Q: The target is beta-lactamase HcpA: MYRTGKGIKQDDFKAVKFYQKACDLKSGSGCFNLGIMYRTGKGIKQDDFKAVKFYQKACDLKSGSGCVNLGFMYELARALNKMILKQ

The starting nanobody, numbered sequentially along its chain: QVQLQESGGGLVMTGGSLRLSCAVSGRTSSTNFIAWFRQAPGKEREFVSGMATSIRLSYSADSVKDRFTISRDKTKNTVYLQMNSLKPEDTAVYYCAARVPLGEEPQEDPNGYDYWGQGTQVTVSS

The predicted pose of the binder on its target:
Amino acid sequence: MYRTGKGIKQDDFKAVKFYQKACDLKSGSGCFNLGIMYRTGKGIKQDDFKAVKFYQKACDLKSGSGCVNLGFMYELARALNKMILKQ
Amino acid sequence: QVQLQESGGGLVMTGGSLRLSCAVSGRTSSTNFIAWFRQAPGKEREFVSGMATSIRLSYSADSVKDRFTISRDKTKNTVYLQMNSLKPEDTAVYYCAARVPLGEEPQEDPNGYDYWGQGTQVTVSS
Repeated sequence: MYRTGKGIKQDDFKAVKFYQKACDLKSGSGCFNLGIMYRTGKGIKQDDFKAVKFYQKACDLKSGSGCVNLGFMYELARALNKMILKQ
Repeated sequence: QVQLQESGGGLVMTGGSLRLSCAVSGRTSSTNFIAWFRQAPGKEREFVSGMATSIRLSYSADSVKDRFTISRDKTKNTVYLQMNSLKPEDTAVYYCAARVPLGEEPQEDPNGYDYWGQGTQVTVSS
């Protein structure tokens, strides 16, 4: 992994655009990678709800990684809600 | 530190069955995805089957999904690969591997795995 200034942000931005187009074309891997970009905030504003949305699309398109990541996103949300309710 | 040890490999005839075992020890609380990979001579490691141990979700590569089943014995901290209807093209060294489930690589990418066993040879003869 490397850190650069403008060039890395621009490359991540282009990657998001590519994955969005691939997902629109029903690529399970495209939807999965877009979900990763939203979960990590690389090239786009971090958004767990969008990550879940695109993992769901990937899972519907038979991506095993999509289904697994979707499942763990729900597990994390359930664990966090449990912690909040105990307070 | 997670440690993985494979066993159950060997020589089997075409059409036969084997069950591979992956004994898991050490600190496992964050490494909740266990997968089997295989590597034939001159080829890259390829994903075979994997499971999320905390949410009871598993899947296999398309090439083996009708013949191979991954399962887990919680009481023995052991993950199994049941391999049925074996073919010569299944001949490979089989590795089990462990990772965090929410990494940056798809589950099929061996580069996403932090812990690896030493491998067990499976040889399928005609």

A: Every structure and outcome here is a computed prediction, untested by experiment.

Q: The first candidate makes the binder substitutions I55Y, L102Y and G103W. I55 rests on the target's G71, F72 and E75, and L102 on N69, F72 and M73. The backbones of L102 and G103 hydrogen-bond to target R39. How does it fare?

A: It ranks far lower than the start, with no reliable placement on the target. Three enlarged side chains may crowd the interface, but their effects cannot be separated.

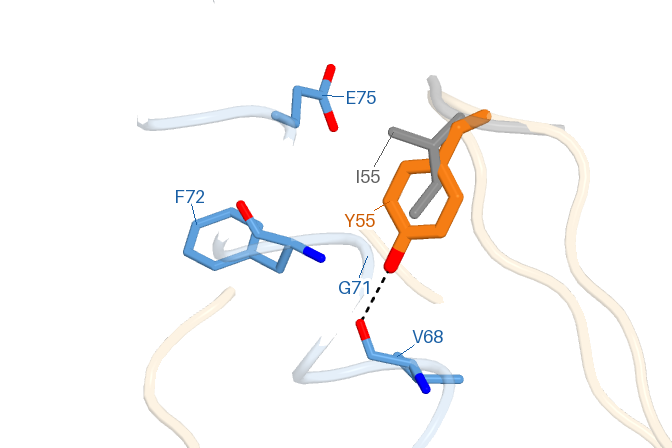
I55Y beside target V68, G71, F72 and E75, with the old side chain gray, the new one orange and the target blue. These views use one predicted model apiece and draw its polar contacts as dashes; only those that persist from model to model count as bonds in the text.

Q: What about F33V, S54T and E104D? F33 lies against target V68, S54 grazes F72, and E104 touches T40 and forms a salt bridge with K42.

A: Predicted binding is much weaker, and the binder's position is uncertain. Shorter side chains at 33 and 104 might fall short of their partners, though neither is tried alone.

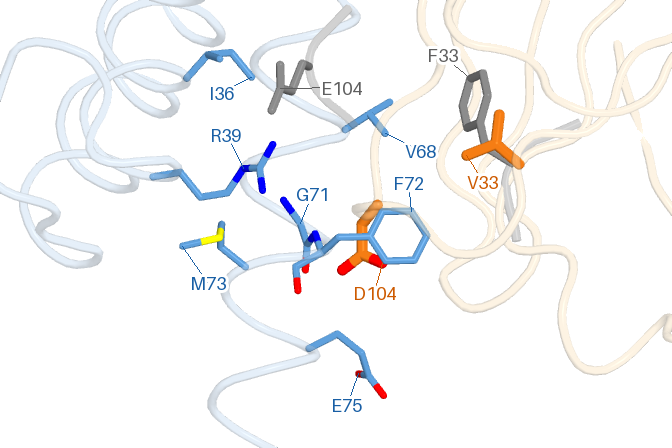
E104D and F33V, with target I36, R39, V68 and F72.

Q: Suppose F33G, L102P and E108Y come together. F33 meets target V68, L102 contacts R39, N69, F72 and M73, and E108 hydrogen-bonds to S65.

A: That is far inferior by the score, with no dependable complex. Glycine removes a packing surface and proline constrains the backbone; either could contribute, as could the tyrosine.

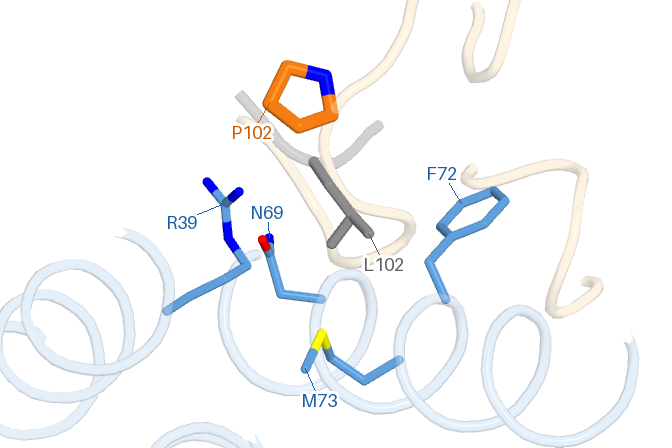
L102P amid target R39, N69, F72 and M73.

Q: And Y59F, P101V and G103R? Y59 covers target G64 and V68, P101 touches F72, and G103 bonds through its backbone to R39.

A: The candidate ranks much lower and has no trustworthy pose. Arginine near target R39 could be repelled, but the other two substitutions may matter as much.

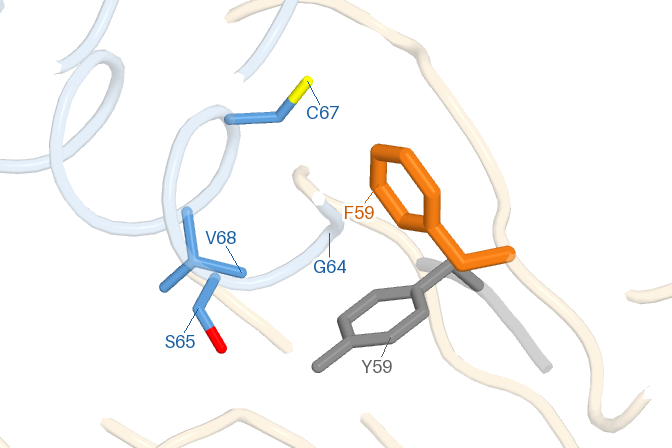
Y59F with target G64, S65, C67 and V68.

Q: What does L102V do alone? The leucine sits against target N69, F72 and M73, its backbone bonded to R39.

A: Predicted binding is far weaker. Valine only brushes R39, losing the hydrogen bond and the packing. This position probably needs a longer side chain to reach the greasy F72 and M73.

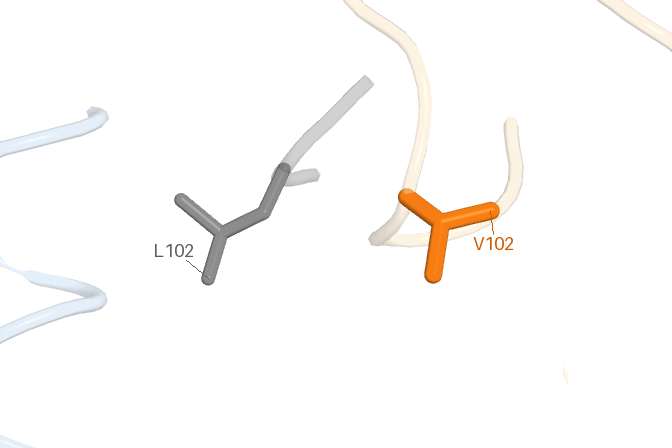
A close-up of L102V, with no target residues drawn.

Q: How about the same substitution in CDR2, L57V, where the leucine touches target C67?

A: It ranks about level, so the start remains the running best. Valine contacts both C67 and V68, suggesting that this spot tolerates a smaller hydrophobic residue.

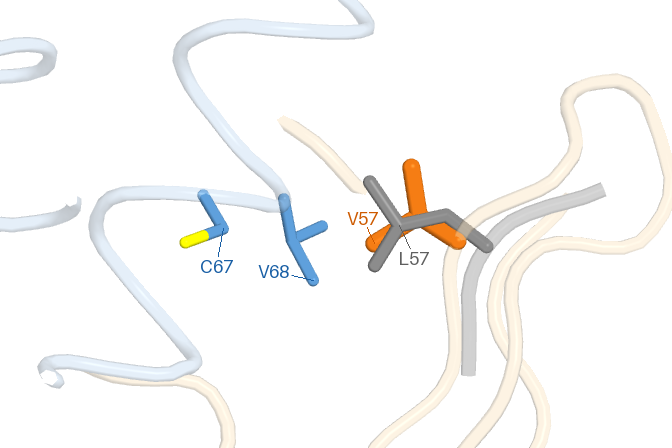
L57V next to target C67 and V68.

Q: Consider L102W, P106L and Q107Y in CDR3. L102 contacts target R39, N69, F72 and M73, and P106 touches F32. Q107 leans on V68 and hydrogen-bonds to S65 and N69.

A: This is superior by the score and becomes the running best, with all three carried forward. W102 lies against R39, N69, F72 and M73, though without the backbone bond. L106 reaches S29, F32 and S65. Y107 packs against S65, V68 and N69, keeping a backbone bond to S65 and a hydrogen bond to N69.

Elsewhere, binder L57 gains target V68, while P101 leaves F72, G103 loses its bond to R39 and E104 leaves T40. Broader nonpolar coverage of the target's helices plausibly outweighs these losses, but no single substitution can take the credit.

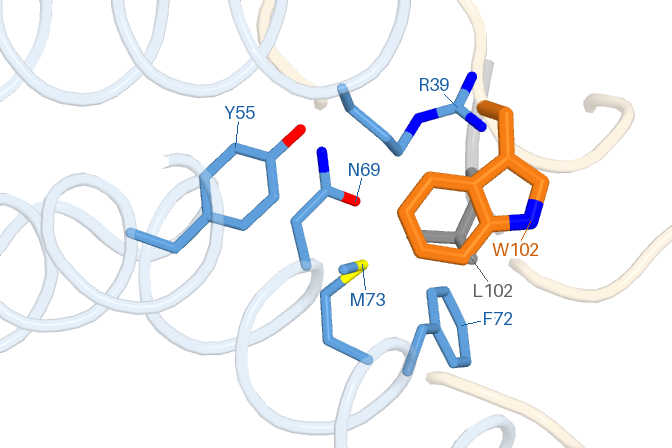
L102W among the target's R39, Y55, N69, F72 and M73.

Q: On that design, what follows from L57F, Y107H and E108V? L57 touches target C67 and V68, Y107 engages S65, V68 and N69, and E108 bonds to S65.

A: It ranks far below the running best, and the binder shifts. F57 now meets V68, G71, F72 and E75, H107 touches only F32, and V108 meets G64 and V68 with a backbone bond to S65. Binder I55 gains target L76 and E105 gains F32 and I36, but N32 leaves F72, F33 leaves V68, and S54 loses a hydrogen bond to E75. The new contacts apparently cannot replace the old arrangement.

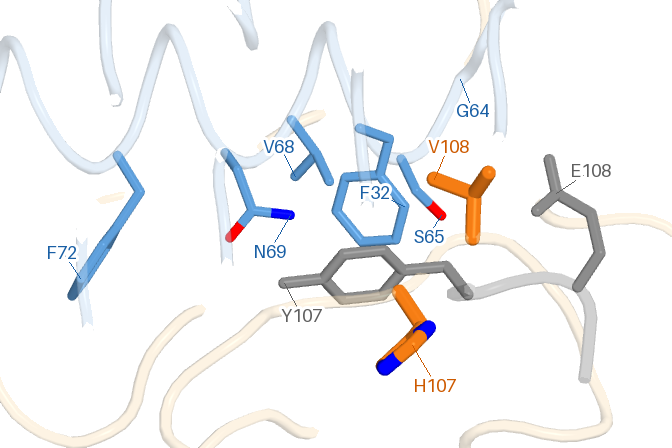
Y107H and E108V, with target F32, G64, S65, V68 and N69.

Q: Take W102E, L106D and Y107Q. W102 lies on target R39, N69, F72 and M73, L106 on S29, F32 and S65, and Y107 on S65, V68 and N69.

A: Much weaker binding is predicted, without a credible pose. Glutamine at 107 is compatible with the starting interface, so the two acids facing nonpolar surfaces are the likelier culprits.

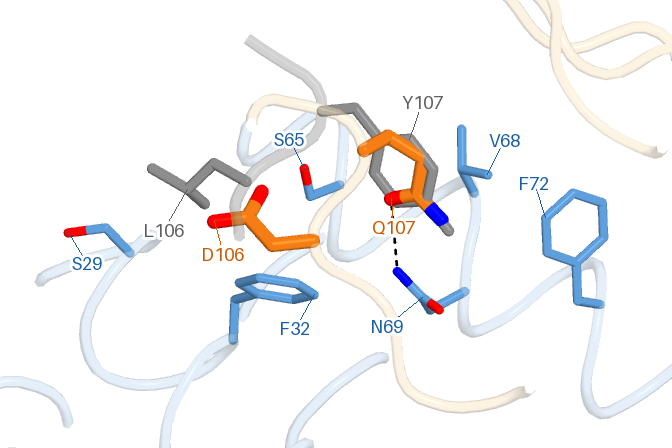
Y107Q and L106D, with target S29, F32, S65 and N69.

Q: What if only W102K is made, replacing the ring that covers target R39, N69, F72 and M73?

A: The result is far inferior by the score, and its placement is unresolved. Lysine is long, but it would bring positive charge near R39 and cover F72 and M73 poorly. Length alone seems insufficient.

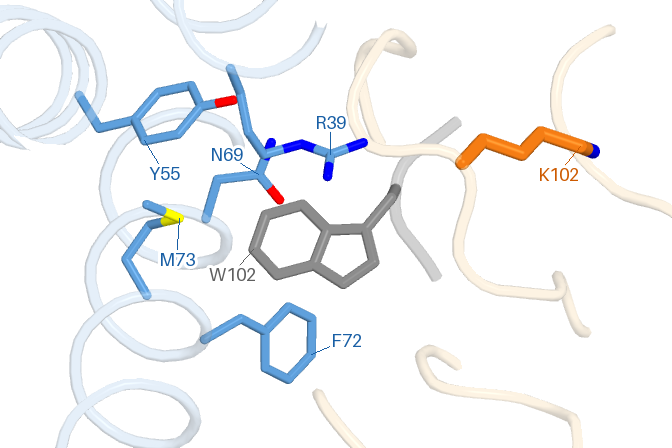
W102K with target R39, N69, F72 and M73.

Q: And Y59E, where the tyrosine lies over target G64 and V68?

A: It ranks much lower, with no convincing docked structure. Glycine's lack of a side chain lets a flat ring lie close to the helix, whereas glutamate would probably shed water there without finding a positive partner.

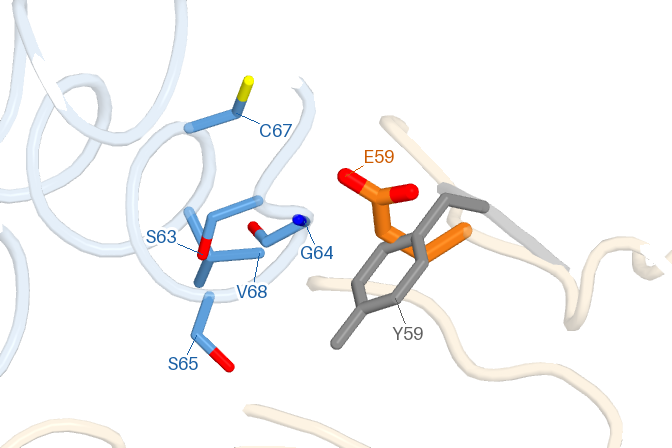
Y59E near target S63, G64, C67 and V68.

Q: How do W102E, E104F and Y107Q fare? W102 covers target R39, N69, F72 and M73, E104 pairs with K42, and Y107 engages S65, V68 and N69.

A: Predicted binding is far weaker, and the geometry is uncertain. Two aromatic rings are removed and phenylalanine cannot form the salt bridge, so several causes are possible.

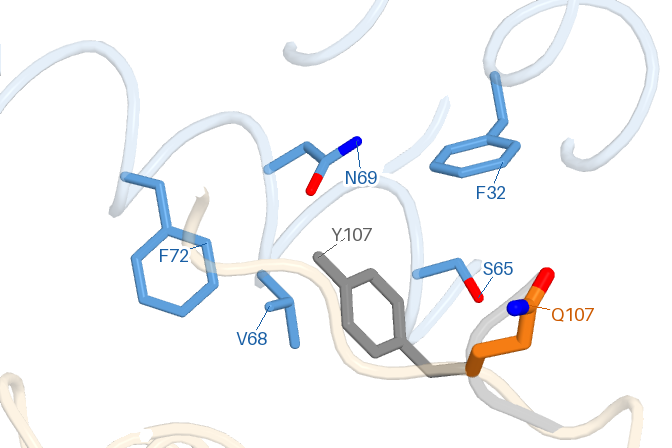
Y107Q with target F32, S65, V68 and N69.

Q: What happens with L57Y, where the leucine touches target C67 and V68?

A: It ranks higher, and Y57 is carried into the new running best. The tyrosine touches the same two residues, while binder W102 loses contact with target N69. The ring may cover C67 and V68 more fully, but the contacts alone don't explain the gain.

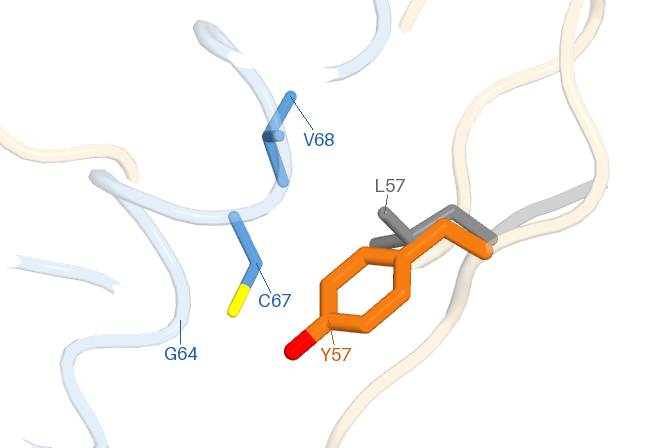
L57Y beside target G64, C67 and V68.

Q: From there, consider Y57K, Y59R and L106I. Y57 meets target C67 and V68, Y59 meets G64 and V68, and L106 now touches S29 and F32.

A: By the score it is far inferior, with no settled pose. Two positive charges probably suit the uncharged patch around V68 poorly, although the isoleucine may also contribute.

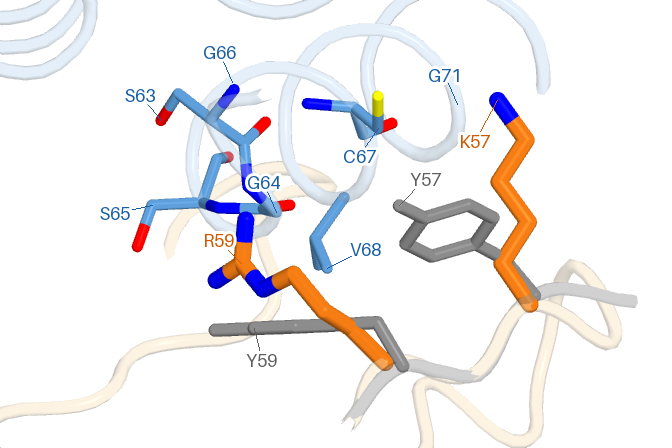
Y59R and Y57K, with target G64, C67, V68 and G71.

Q: What about L106Q alone, where the leucine rests on target S29 and F32?

A: Predicted binding is much weaker. Glutamine still touches both. Binder P101 regains target F72 and W102 regains N69, while N32 leaves F72 and E104 loses a contact with I36. These exchanges hardly explain so large a drop; a polar amide may simply suit the F32 ring less well than leucine.

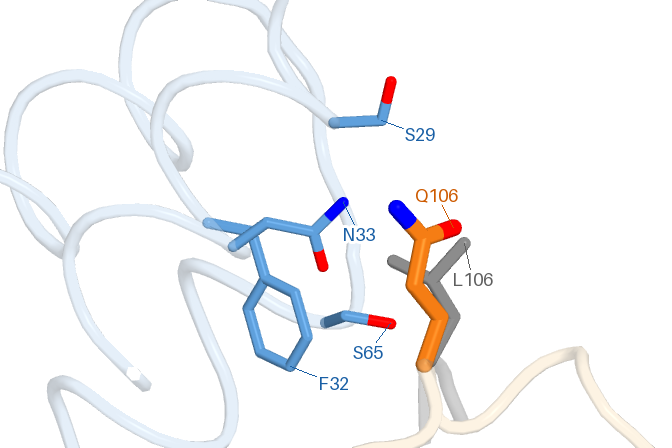
L106Q with target S29, F32, N33 and S65.

Q: And E104F, L106D and Y107Q? E104 touches target I36 and pairs with K42, L106 meets S29 and F32, and Y107 engages S65, V68 and N69.

A: The candidate ranks far lower and cannot be placed reliably. An acid beside F32 and the loss of the salt bridge are both plausible costs, but neither is isolated.

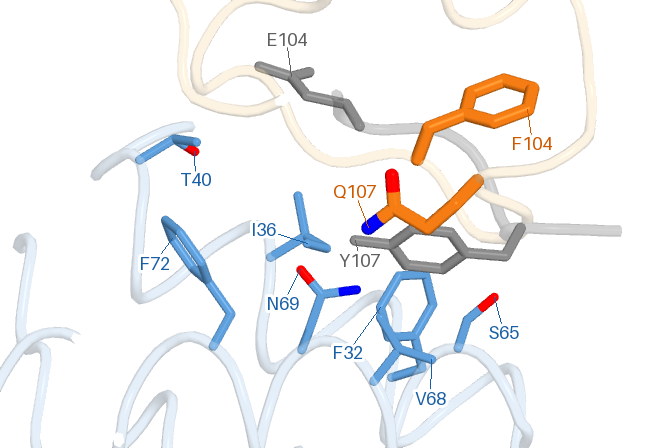
Y107Q and E104F, with target I36, T40, S65 and N69.

Q: How about N32V, L106S and Y107M? Binder N32 touches target F72, L106 meets S29 and F32, and Y107 packs around V68 and bonds to S65 and N69.

A: It is far inferior by the score, with the pose in doubt. Serine offers F32 little surface, and methionine lacks tyrosine's hydrogen-bonding hydroxyl, though their shares and the valine's are unknown.

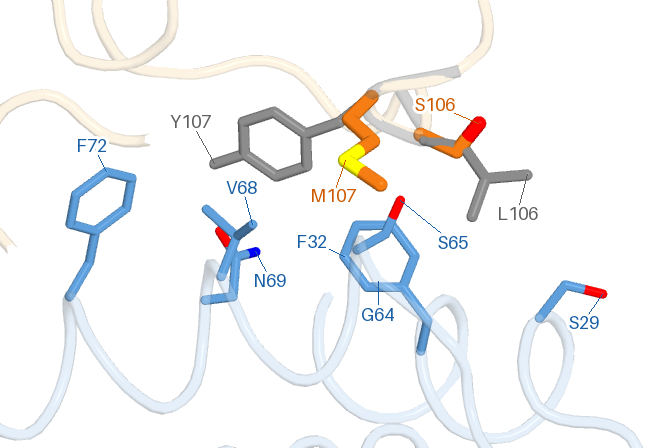
Y107M and L106S, with target S29, F32, V68 and N69.

Q: Which design is best overall?

A: The one carrying L57Y, L102W, P106L and Q107Y, which ranks far higher than the start and has a confidently predicted interface: QVQLQESGGGLVMTGGSLRLSCAVSGRTSSTNFIAWFRQAPGKEREFVSGMATSIRYSYSADSVKDRFTISRDKTKNTVYLQMNSLKPEDTAVYYCAARVPWGEELYEDPNGYDYWGQGTQVTVSS

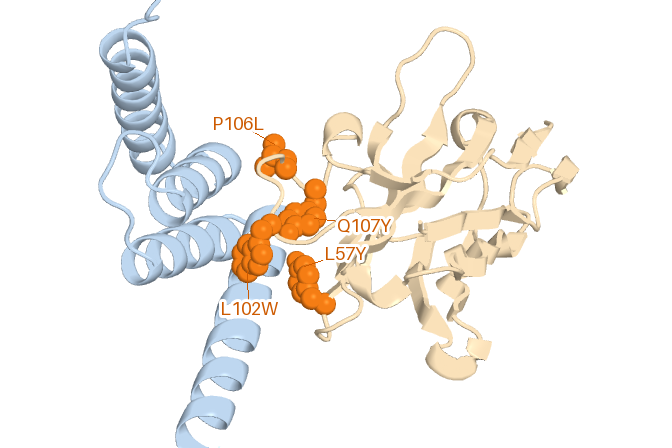
The whole final complex, target pale blue and binder pale orange, with side chains that differ from the start as orange spheres.

Q: What does this target want from a binder?

A: The predictions favor broad, uncharged side chains over its helices. In CDR3, that means a large hydrophobic residue at 102, here tryptophan against target R39, F72 and M73, and leucine at 106 against S29 and F32. Tyrosine at 107 combines packing on V68 with hydrogen bonds to S65 and N69. In CDR2, tyrosines at 57 and 59 cover target G64, C67 and V68.

The best design also keeps binder F33 on target V68, and binder N32, A52 and I55 on F72. Polar links run from binder S54 to target E75, E104 to K42 and E108 to S65, though none is tested alone.

The clearest things to avoid, by the predictions, are a short or positively charged side chain at 102, an acid at 59 and a polar amide at 106.